Q: Which surface of the target does this nanobody cover?

A: It covers a helical patch on a putative phytoene synthase from Babesia ovis, where an exposed phenylalanine and several aliphatic side chains are bordered by charged and polar residues.

Q: Here is the target sequence, which may be one domain of the protein: MRIIGISSDEQIALGYVTNRSKYLLERLKAVEAMFNENVHRGIHELALTFKTMIYSILSCYKLVFGSVDANLRCHMRKTVFQFLAILKQSIETAPKSQLLPKHLAEIKQEMQEISHSFETFGLSFAPLLQEVFAT

And here is the starting nanobody: QVQLVEYGGGSVQAGGYLRLSCVASGSTSSIYWMGWYRQAPGKERELVASILSGGGTDYADSVKGRFTISRDNAKNTVYLQMNSLKPEDTAVYYCAADRLSLTGDTYWGQGTQVTVSS

A model of the two together, with the target as the first chain:
């Protein structure tokens, strides 16, 4: 049975982005729950998971549809904001003995590099890092 | 606890212009994205234009070159200048704002009617 009024490509794209974004957020929460003994390493794993999955979503979408449009950017921006909220909470709740100033500097640099790598998709978030690291 | 109020809707003939504004109040310091959506009767709500606090903008293809979004951060206000209006621009226009949030919730205004007569 064919759904009338929505092309199959548009339905597939919406379903793909929605499902992958949900899985990304679930994976990020699972990684955060496993921080326990080494928060600095845990935050690095969180950042890597985020970068890898966002790139996978955007690259596959671009390959299939040829470009990243405003609606996709809007949806992905919401996911980026949720990641940054998770990151901010992880930093704020970490024991000071597990998250030293040198660790925060390394995490901030890593986030700036990830943000720069997202510029070609219009998903740079560097201006938001001031709020994330304002503790 | 963010409140959004739209202003500037109304009726205009095709080829005319309108300027919408949206004033944000409440806990506005963490709002980093604002945008305009529209919904015509019987259609899904669609993104029209958006702006980041740093000034980056994005537009739906159907409005590029005719609509301009801008932001006054000091007033927590976003504007939509709508030029060369067409009957197909007739819709309720909603202001929206996003902030850093674990839930990803969007704040919405109540909407303002724009009617473009042929």
């Amino acid at each position: 049975m064919r759904i009338i009024g929505i092309s199959s490509d548009e339905q597939i794209a919406l379903g793909y982005v929605t499902n992958r974004s949900k899985y990304l957020l679930e994976r990020l929460k699972a990684v955060e729950a496993m921080f326990n003994e080494n928060v600095h390493r845990g935050i690095h794993e969180l950042a890597l998971t985020f970068k890898t999955m966002i790139y996978s979503i955007l690259s596959c979408y671009k390959l299939v549809f040829g470009s990243v449009d405003a609606n996709l950017r809007c949806h992905m921006r919401k996911t980026v904001f949720q990641f940054l909220a998770i990151l901010k909470q992880s930093i704020e709740t970490a024991p000071k003995s597990q998250l030293l100033p040198k660790h925060l500097a390394e995490i901030k640099q890593e986030m700036q590099e990830i943000s720069h790598s997202f510029e070609t998709f219009g998903l740079s978030f560097a201006p938001l890092l001031q709020e994330v690291f304002a503790t | 606890q963010v409140q959004l109020v739209e202003y500037g809707g109304g009726s205009v003939q095709a080829g005319g212009y309108l300027r919408l504004s949206c004033v944000a109040s409440g806990s506005t310091s963490s709002i980093y994205w604002m945008g305009w959506y529209r919904q015509a009767p019987g259609k899904e709500r669609e993104l029209v234009a958006s702006i980041l606090s740093g000034g980056g903008t994005d537009y739906a293809d159907s409005v590029k070159g005719r609509f301009t979004i801008s932001r006054d951060n000091a007033k927590n206000t976003v504007y939509l200048q709508m030029n060369s209006l067409k009957p197909e621009d007739t819709a309720v226009y909603y202001c929206a704002a996003d902030r850093l949030s674990l839930t990803g919730d969007t704040y919405w205004g109540q909407g303002t009617q724009v009617t473009v007569s042929s």

How do they meet, and how certain is that?

A: All structures and outcomes here are computed by a model, and none has been checked by experiment. Numbering is sequential along each chain and follows no antibody scheme. The binder's Tyr32, Trp33, Asp98 and Leu100 surround the target's Phe81, with binder Leu47 and Asp58 further along the helix on one side and Leu102 on the other. Each step edits the template, meaning the best design so far.

Q: What does Y32K in CDR1 do?

A: It is predicted to impair binding. The binder's Tyr32 rests against target Phe81 and Leu128 and hydrogen-bonds to Glu131, whereas the lysine variant cannot be placed reliably. Lysine could pair with that glutamate, but in this template that apparently does not make up for losing the ring.

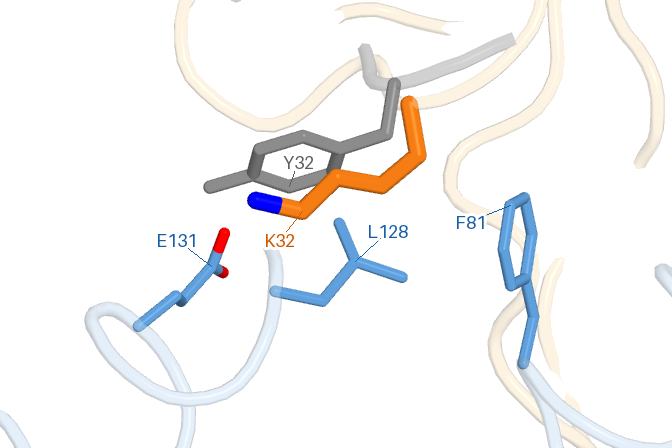
Y32K is overlaid on the earlier pose, with the old side chain gray, the new one orange, and target Phe81, Leu128 and Glu131 blue. The close-ups each come from a single predicted structure, whose polar contacts are dashed; a bond that most other predictions lack is treated as absent in the text.

Q: What if Y32K comes with G54N and G56F in CDR2?

A: That ranks far worse, and no dependable complex emerges. Neither glycine has a steady contact with the target. Replacing them may restrict the loop's shape on top of removing the tyrosine contacts, but this step cannot separate the two CDR2 edits.

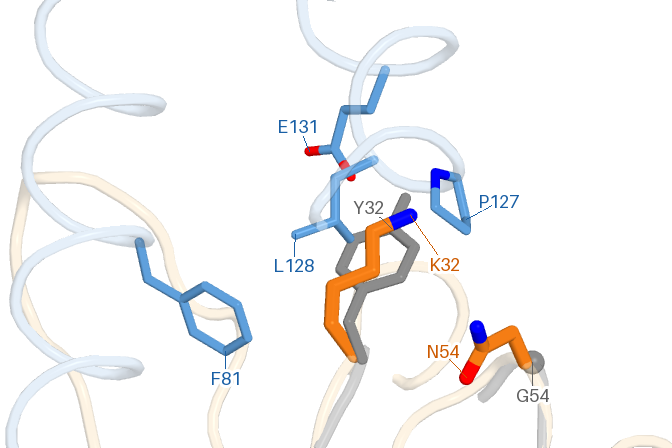
Y32K and G54N are laid onto the earlier pose beside target Phe81, Pro127, Leu128 and Glu131.

Q: How does S101L in CDR3 fare?

A: It is predicted to be very harmful. The binder's Ser101 only brushes target Phe81, Gln82 and Ala85, yet with leucine the binding arrangement becomes uncertain. A small polar residue may suit the loop's shape or the limited room beside the helix.

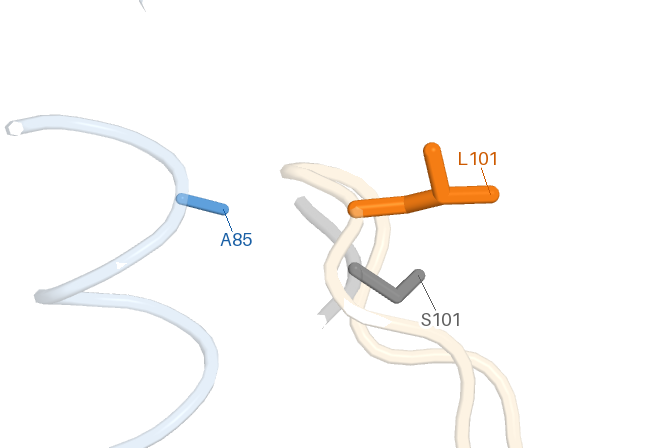
S101L is shown next to target Ala85.

Q: And S30E in CDR1?

A: It is predicted to be harmless, ranking about the same, so the template keeps its serine. The binder's Ser30 grazes target Glu131, and glutamate puts a second negative charge near it. Any repulsion seems to matter little, perhaps because water screens it at the edge of the interface.

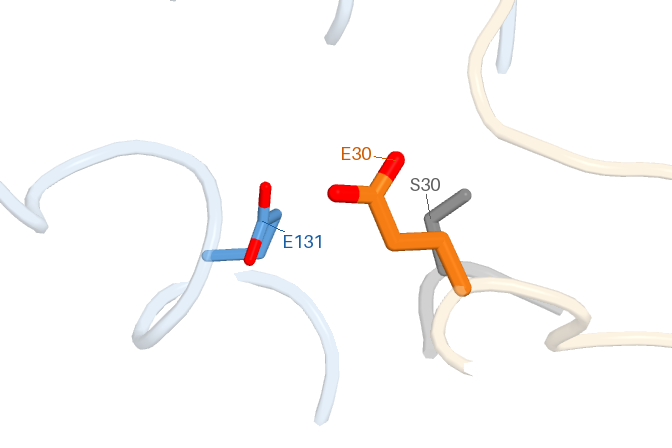
S30E appears beside target Glu131.

Q: What happens with L102W in CDR3?

A: The edit is predicted to impair binding severely. The binder's Leu102 lies against target Ala85 and Ile86 while its backbone hydrogen-bonds to Gln82. With tryptophan there is no trustworthy placement. Both residues are hydrophobic, so the broad, rigid ring is probably a poor match in size or shape.

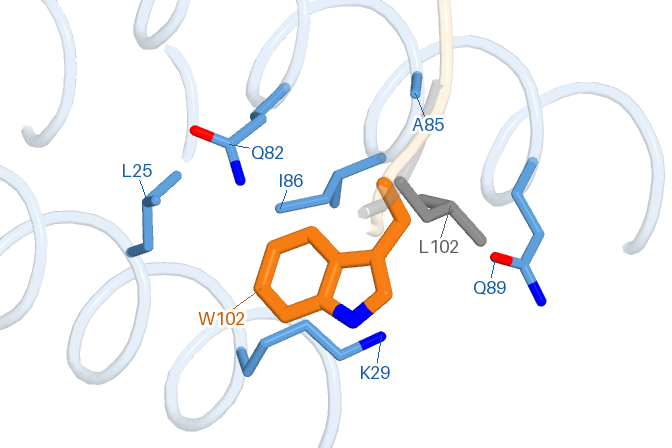
L102W is shown with target residues including Gln82, Ala85, Ile86 and Gln89.

Q: What about L100P in the same loop?

A: It ranks far worse. The binder's Leu100 makes hydrophobic contact with target Phe81 and Leu84, and the proline variant finds no convincing fit. Proline has less reach and constrains the backbone, either of which could unsettle CDR3.

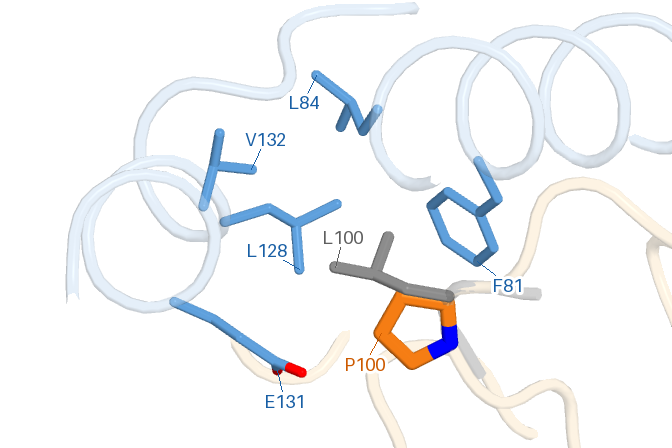
L100P is superimposed on the earlier pose near target Phe81, Leu84 and Leu128.

Q: What comes of D98Y, also in CDR3?

A: It is predicted to improve binding and joins the template. The binder's Asp98 contacts only target Phe81. Tyrosine keeps that contact, leans on Lys78 and hydrogen-bonds to the backbone of Cys74. Nearby, binder Leu52 takes over from Trp33 against target Arg77. The gain may come from the added contacts, from removing a charge beside a nonpolar ring, or from both.

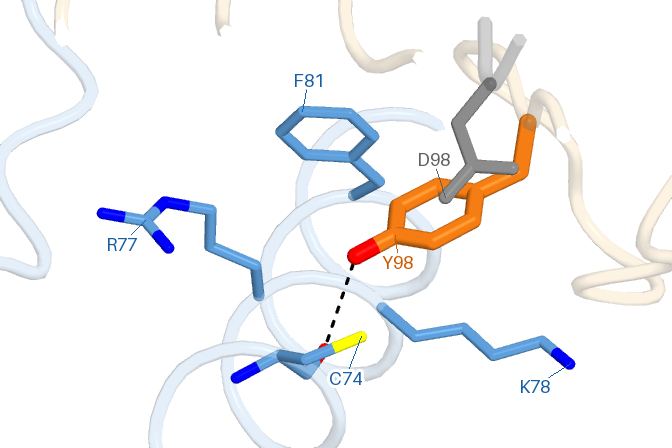
D98Y is shown among target Cys74, Arg77, Lys78 and Phe81.

Q: With Tyr98 in place, how do the CDR3 edits S101T, L102E and G104S do together?

A: They are predicted to be highly damaging, leaving the nanobody's position unresolved. In the template, Ser101 and Gly104 only skim the target, while Leu102 covers target Ala85 and Ile86. A charged glutamate on that nonpolar patch is a plausible cause, though none of these edits is tested alone.

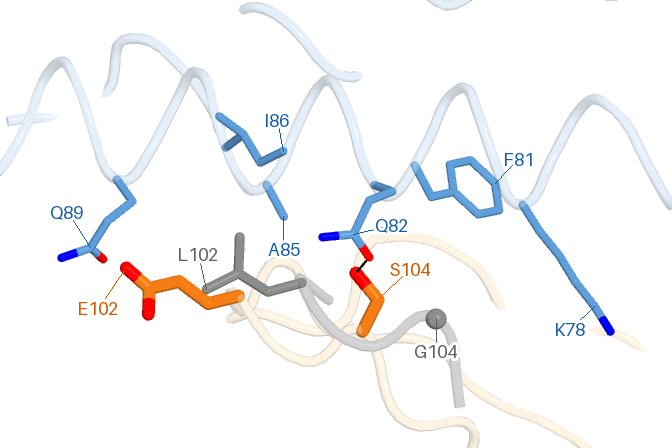
L102E and G104S appear with target residues including Lys78, Gln82, Ala85 and Ile86.

Q: What does T106E do, further along CDR3?

A: It ranks far worse. The hydrogen bond from binder Thr106 to target Lys78 becomes a salt bridge, and binder Tyr98 also gains a hydrogen bond to that lysine. However, Tyr98 loses its bond to the backbone of target Cys74, and the backbone of binder Thr103 loses its bond to target Gln82. The new charge pair may pull the loop out of a better arrangement.

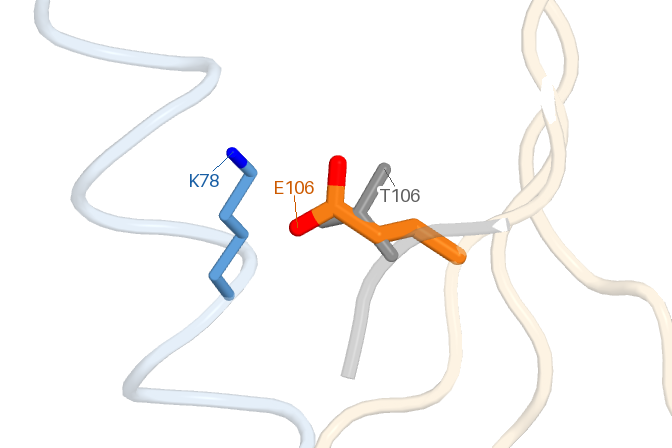
T106E is shown beside target Lys78.

Q: And D58F and Y59G in CDR2, combined with S101R?

A: That combination is predicted to be very harmful and gives no reliable complex. The binder's Asp58 touches target Ala70 and forms a salt bridge with Arg73, which phenylalanine cannot do. Binder Tyr59 hardly reaches Ala70, but glycine could loosen the backbone there, and arginine adds bulk in place of Ser101. Any of these could contribute.

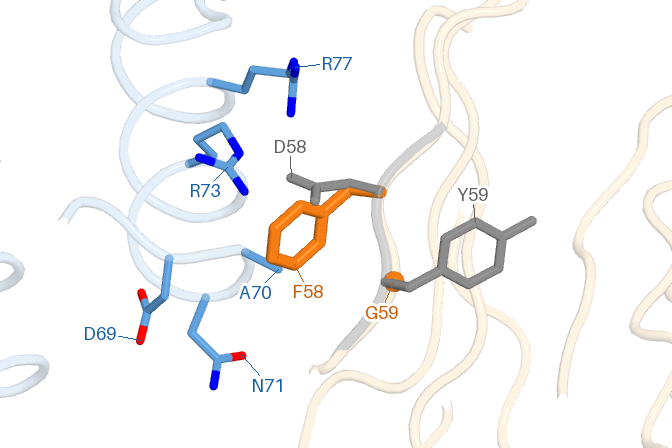
D58F and Y59G are overlaid on the earlier pose near target Ala70, Asn71 and Arg73.

Q: How does G56F do by itself?

A: It ranks worse. The binder's Gly56 has no steady partner, and phenylalanine reaches target Gly122. Meanwhile, binder Tyr32 loses its packing and hydrogen bond with target Glu131, and binder Tyr98 loses its bond to target Cys74. The ring seems to gain a peripheral contact by shifting more useful ones.

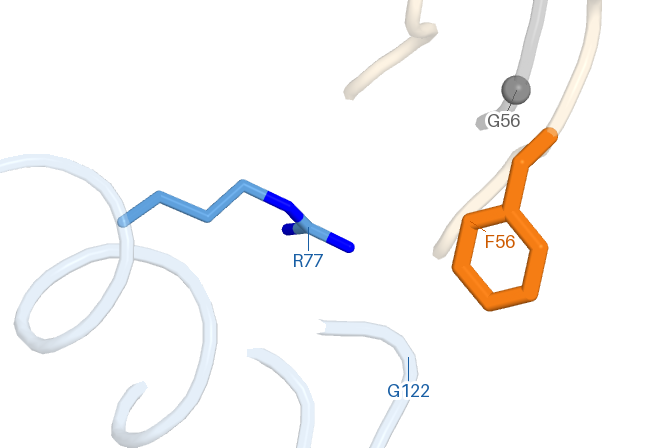
G56F is shown with target Arg77 and Gly122.

Q: What about Y98R, S101L and D105S, all in CDR3?

A: Together they are predicted to impair binding greatly, and the model cannot settle on a placement. The variant gives up the tyrosine that meets target Cys74, Lys78 and Phe81, and may bring a positive charge near that lysine. Binder Asp105 has no steady contact to lose. S101L, very harmful alone in the starting design, might be enough to explain the result.

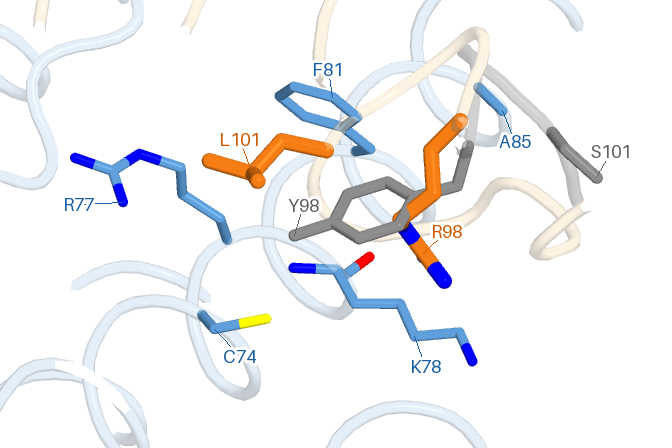
S101L and Y98R are laid onto the earlier pose with target Cys74, Arg77, Lys78, Phe81 and Ala85.

Q: What follows from editing all three loops with W33T, L52M and L100R?

A: The design ranks far worse, with no dependable pose. In the template, Trp33 meets target Cys74 and Phe81, Leu52 meets target Arg77, and Leu100 now spans target Phe81, Leu84, Ala85 and Glu131. Arginine in that largely nonpolar spot could be costly, but its effect cannot be separated from the other edits.

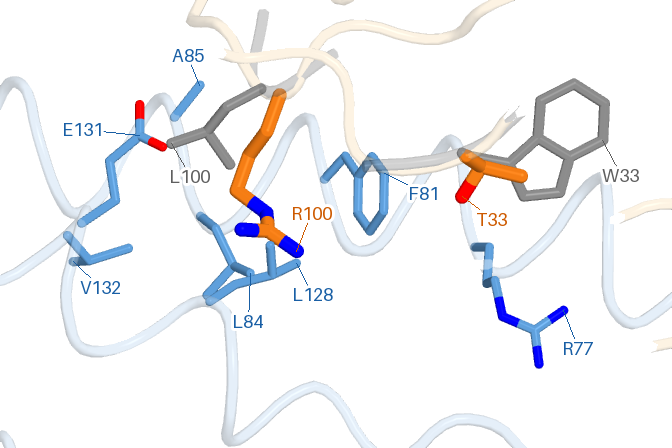
L100R and W33T are superimposed on the earlier pose near target Arg77, Phe81, Leu84 and Glu131.

Q: And L100I?

A: It is predicted to be helpful and is carried forward alongside Tyr98. Isoleucine touches the same target residues as leucine: Phe81, Leu84, Ala85 and Glu131. The contacts therefore do not explain the gain, though branching closer to the backbone might fit more snugly or steady the loop.

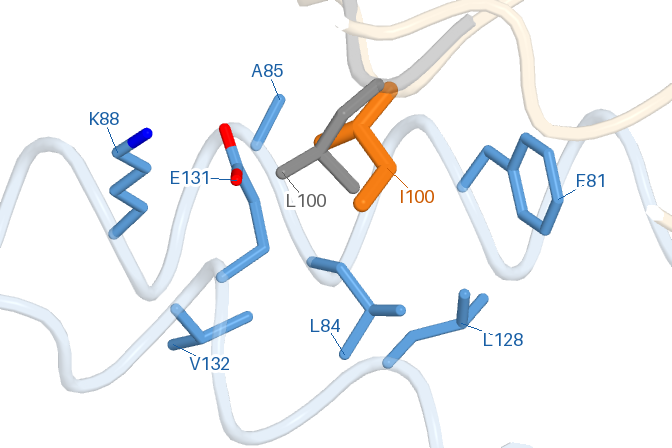
L100I is shown with target residues including Phe81, Leu84, Ala85 and Glu131.

Q: What do Y32K, W33D and Y98N do to that template?

A: They are predicted to be advantageous, and all three enter the template. The binder's Lys32 keeps the tyrosine's contacts with target Phe81 and Leu128, and replaces the hydrogen bond to Glu131 with a salt bridge. Binder Asp33 still touches Phe81 but lacks the tryptophan's contact with target Cys74. Binder Asn98 stays against target Lys78 and Phe81, without the bond to Cys74.

Lysine's hydrocarbon stem and charged tip suit a nonpolar patch beside a glutamate. Yet Y32K alone ranks worse in the starting design, so its value seems to depend on its neighbours. Smaller residues nearby may let it settle, but no single edit can take the credit.

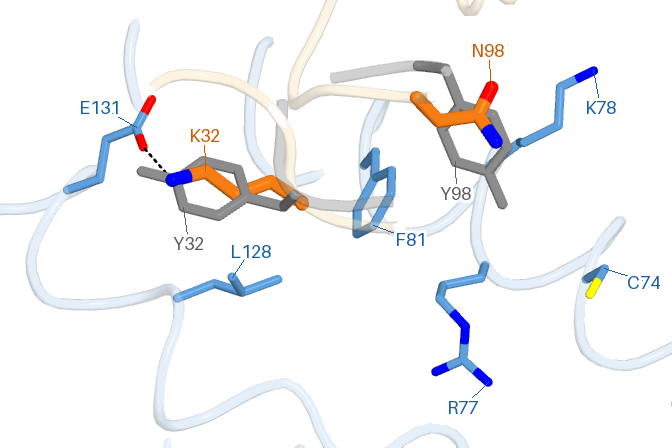
Y32K and Y98N appear with target Cys74, Arg77, Lys78, Phe81, Leu128 and Glu131.

Q: How does L52A in CDR2 fare?

A: It is predicted to be severely damaging. The binder's Leu52 lies against target Arg77, and the alanine variant cannot be positioned with confidence. Arginine offers a long stem for nonpolar packing, which a methyl group is probably too short to reach.

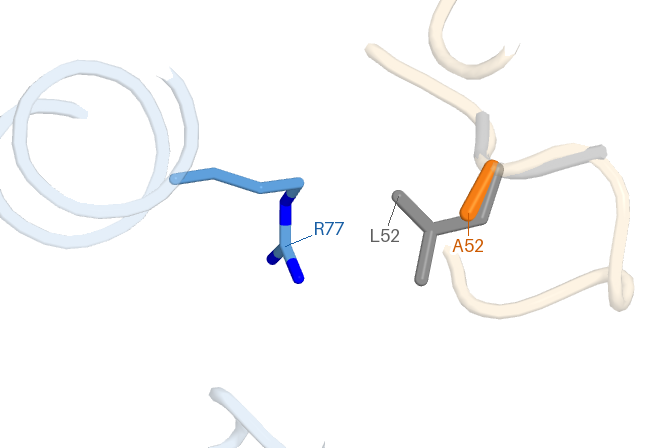
L52A is overlaid on the earlier pose beside target Arg77.

Q: And L52A together with G54N and G56F?

A: That also ranks far worse and yields no reliable complex. Adding side chains at the two binder glycines, neither in steady contact with the target, does not compensate for shortening Leu52. Losing the packing against target Arg77 may again be sufficient.

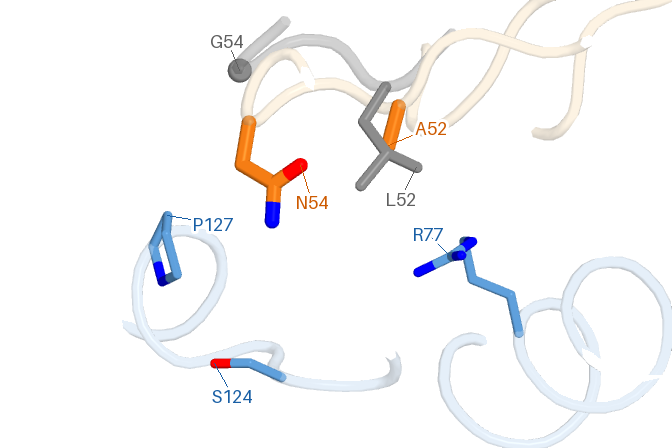
L52A and G54N are laid onto the earlier pose near target Arg77, Ser124 and Pro127.

Q: Which design is best overall?

A: The one carrying Y32K, W33D, D98N and L100I relative to the start. It ranks far better than the starting nanobody, and its interface is predicted with confidence.

Its sequence is: QVQLVEYGGGSVQAGGYLRLSCVASGSTSSIKDMGWYRQAPGKERELVASILSGGGTDYADSVKGRFTISRDNAKNTVYLQMNSLKPEDTAVYYCAANRISLTGDTYWGQGTQVTVSS

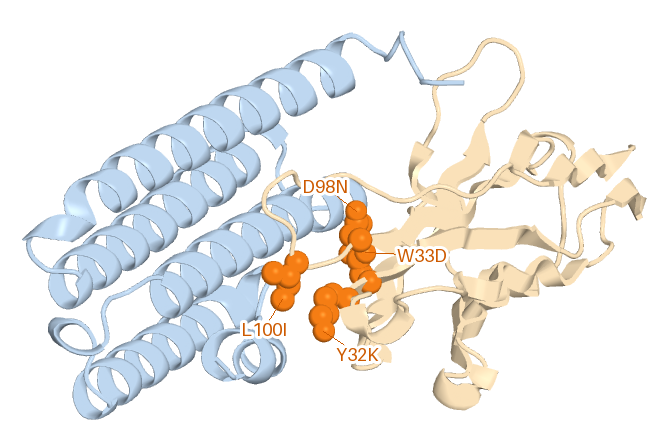
The whole final complex is shown with the target pale blue, the binder pale orange, and side chains that differ from the start as orange spheres.

Q: So what does this target want from a binder?

A: The predictions favor surrounding target Phe81 with binder positions 32, 33, 98 and 100. Position 100 suits a branched hydrophobic residue, with isoleucine ahead of leucine. Position 98 does well with uncharged residues that can hydrogen-bond: tyrosine, or asparagine in company with Asp33 and a Lys32 that pairs with target Glu131. Those three are supported only as a set.

Around that centre, the favored design keeps binder Leu47 on target Ala70 and Cys74, Leu52 on target Arg77, and Leu102 on target Ala85 and Ile86. Binder Asp58 pairs with target Arg73, and the backbone at binder positions 102 and 103 hydrogen-bonds to target Gln82.

The predictions argue against bulk at binder positions 56 and 101, tryptophan at 102, proline at 100, alanine at 52 and glutamate at 106. Charges at 100 and 102 also look unfavorable, though only combined edits suggest it. On this surface, a new contact, even a salt bridge, has to be weighed against the modelled contacts it disturbs.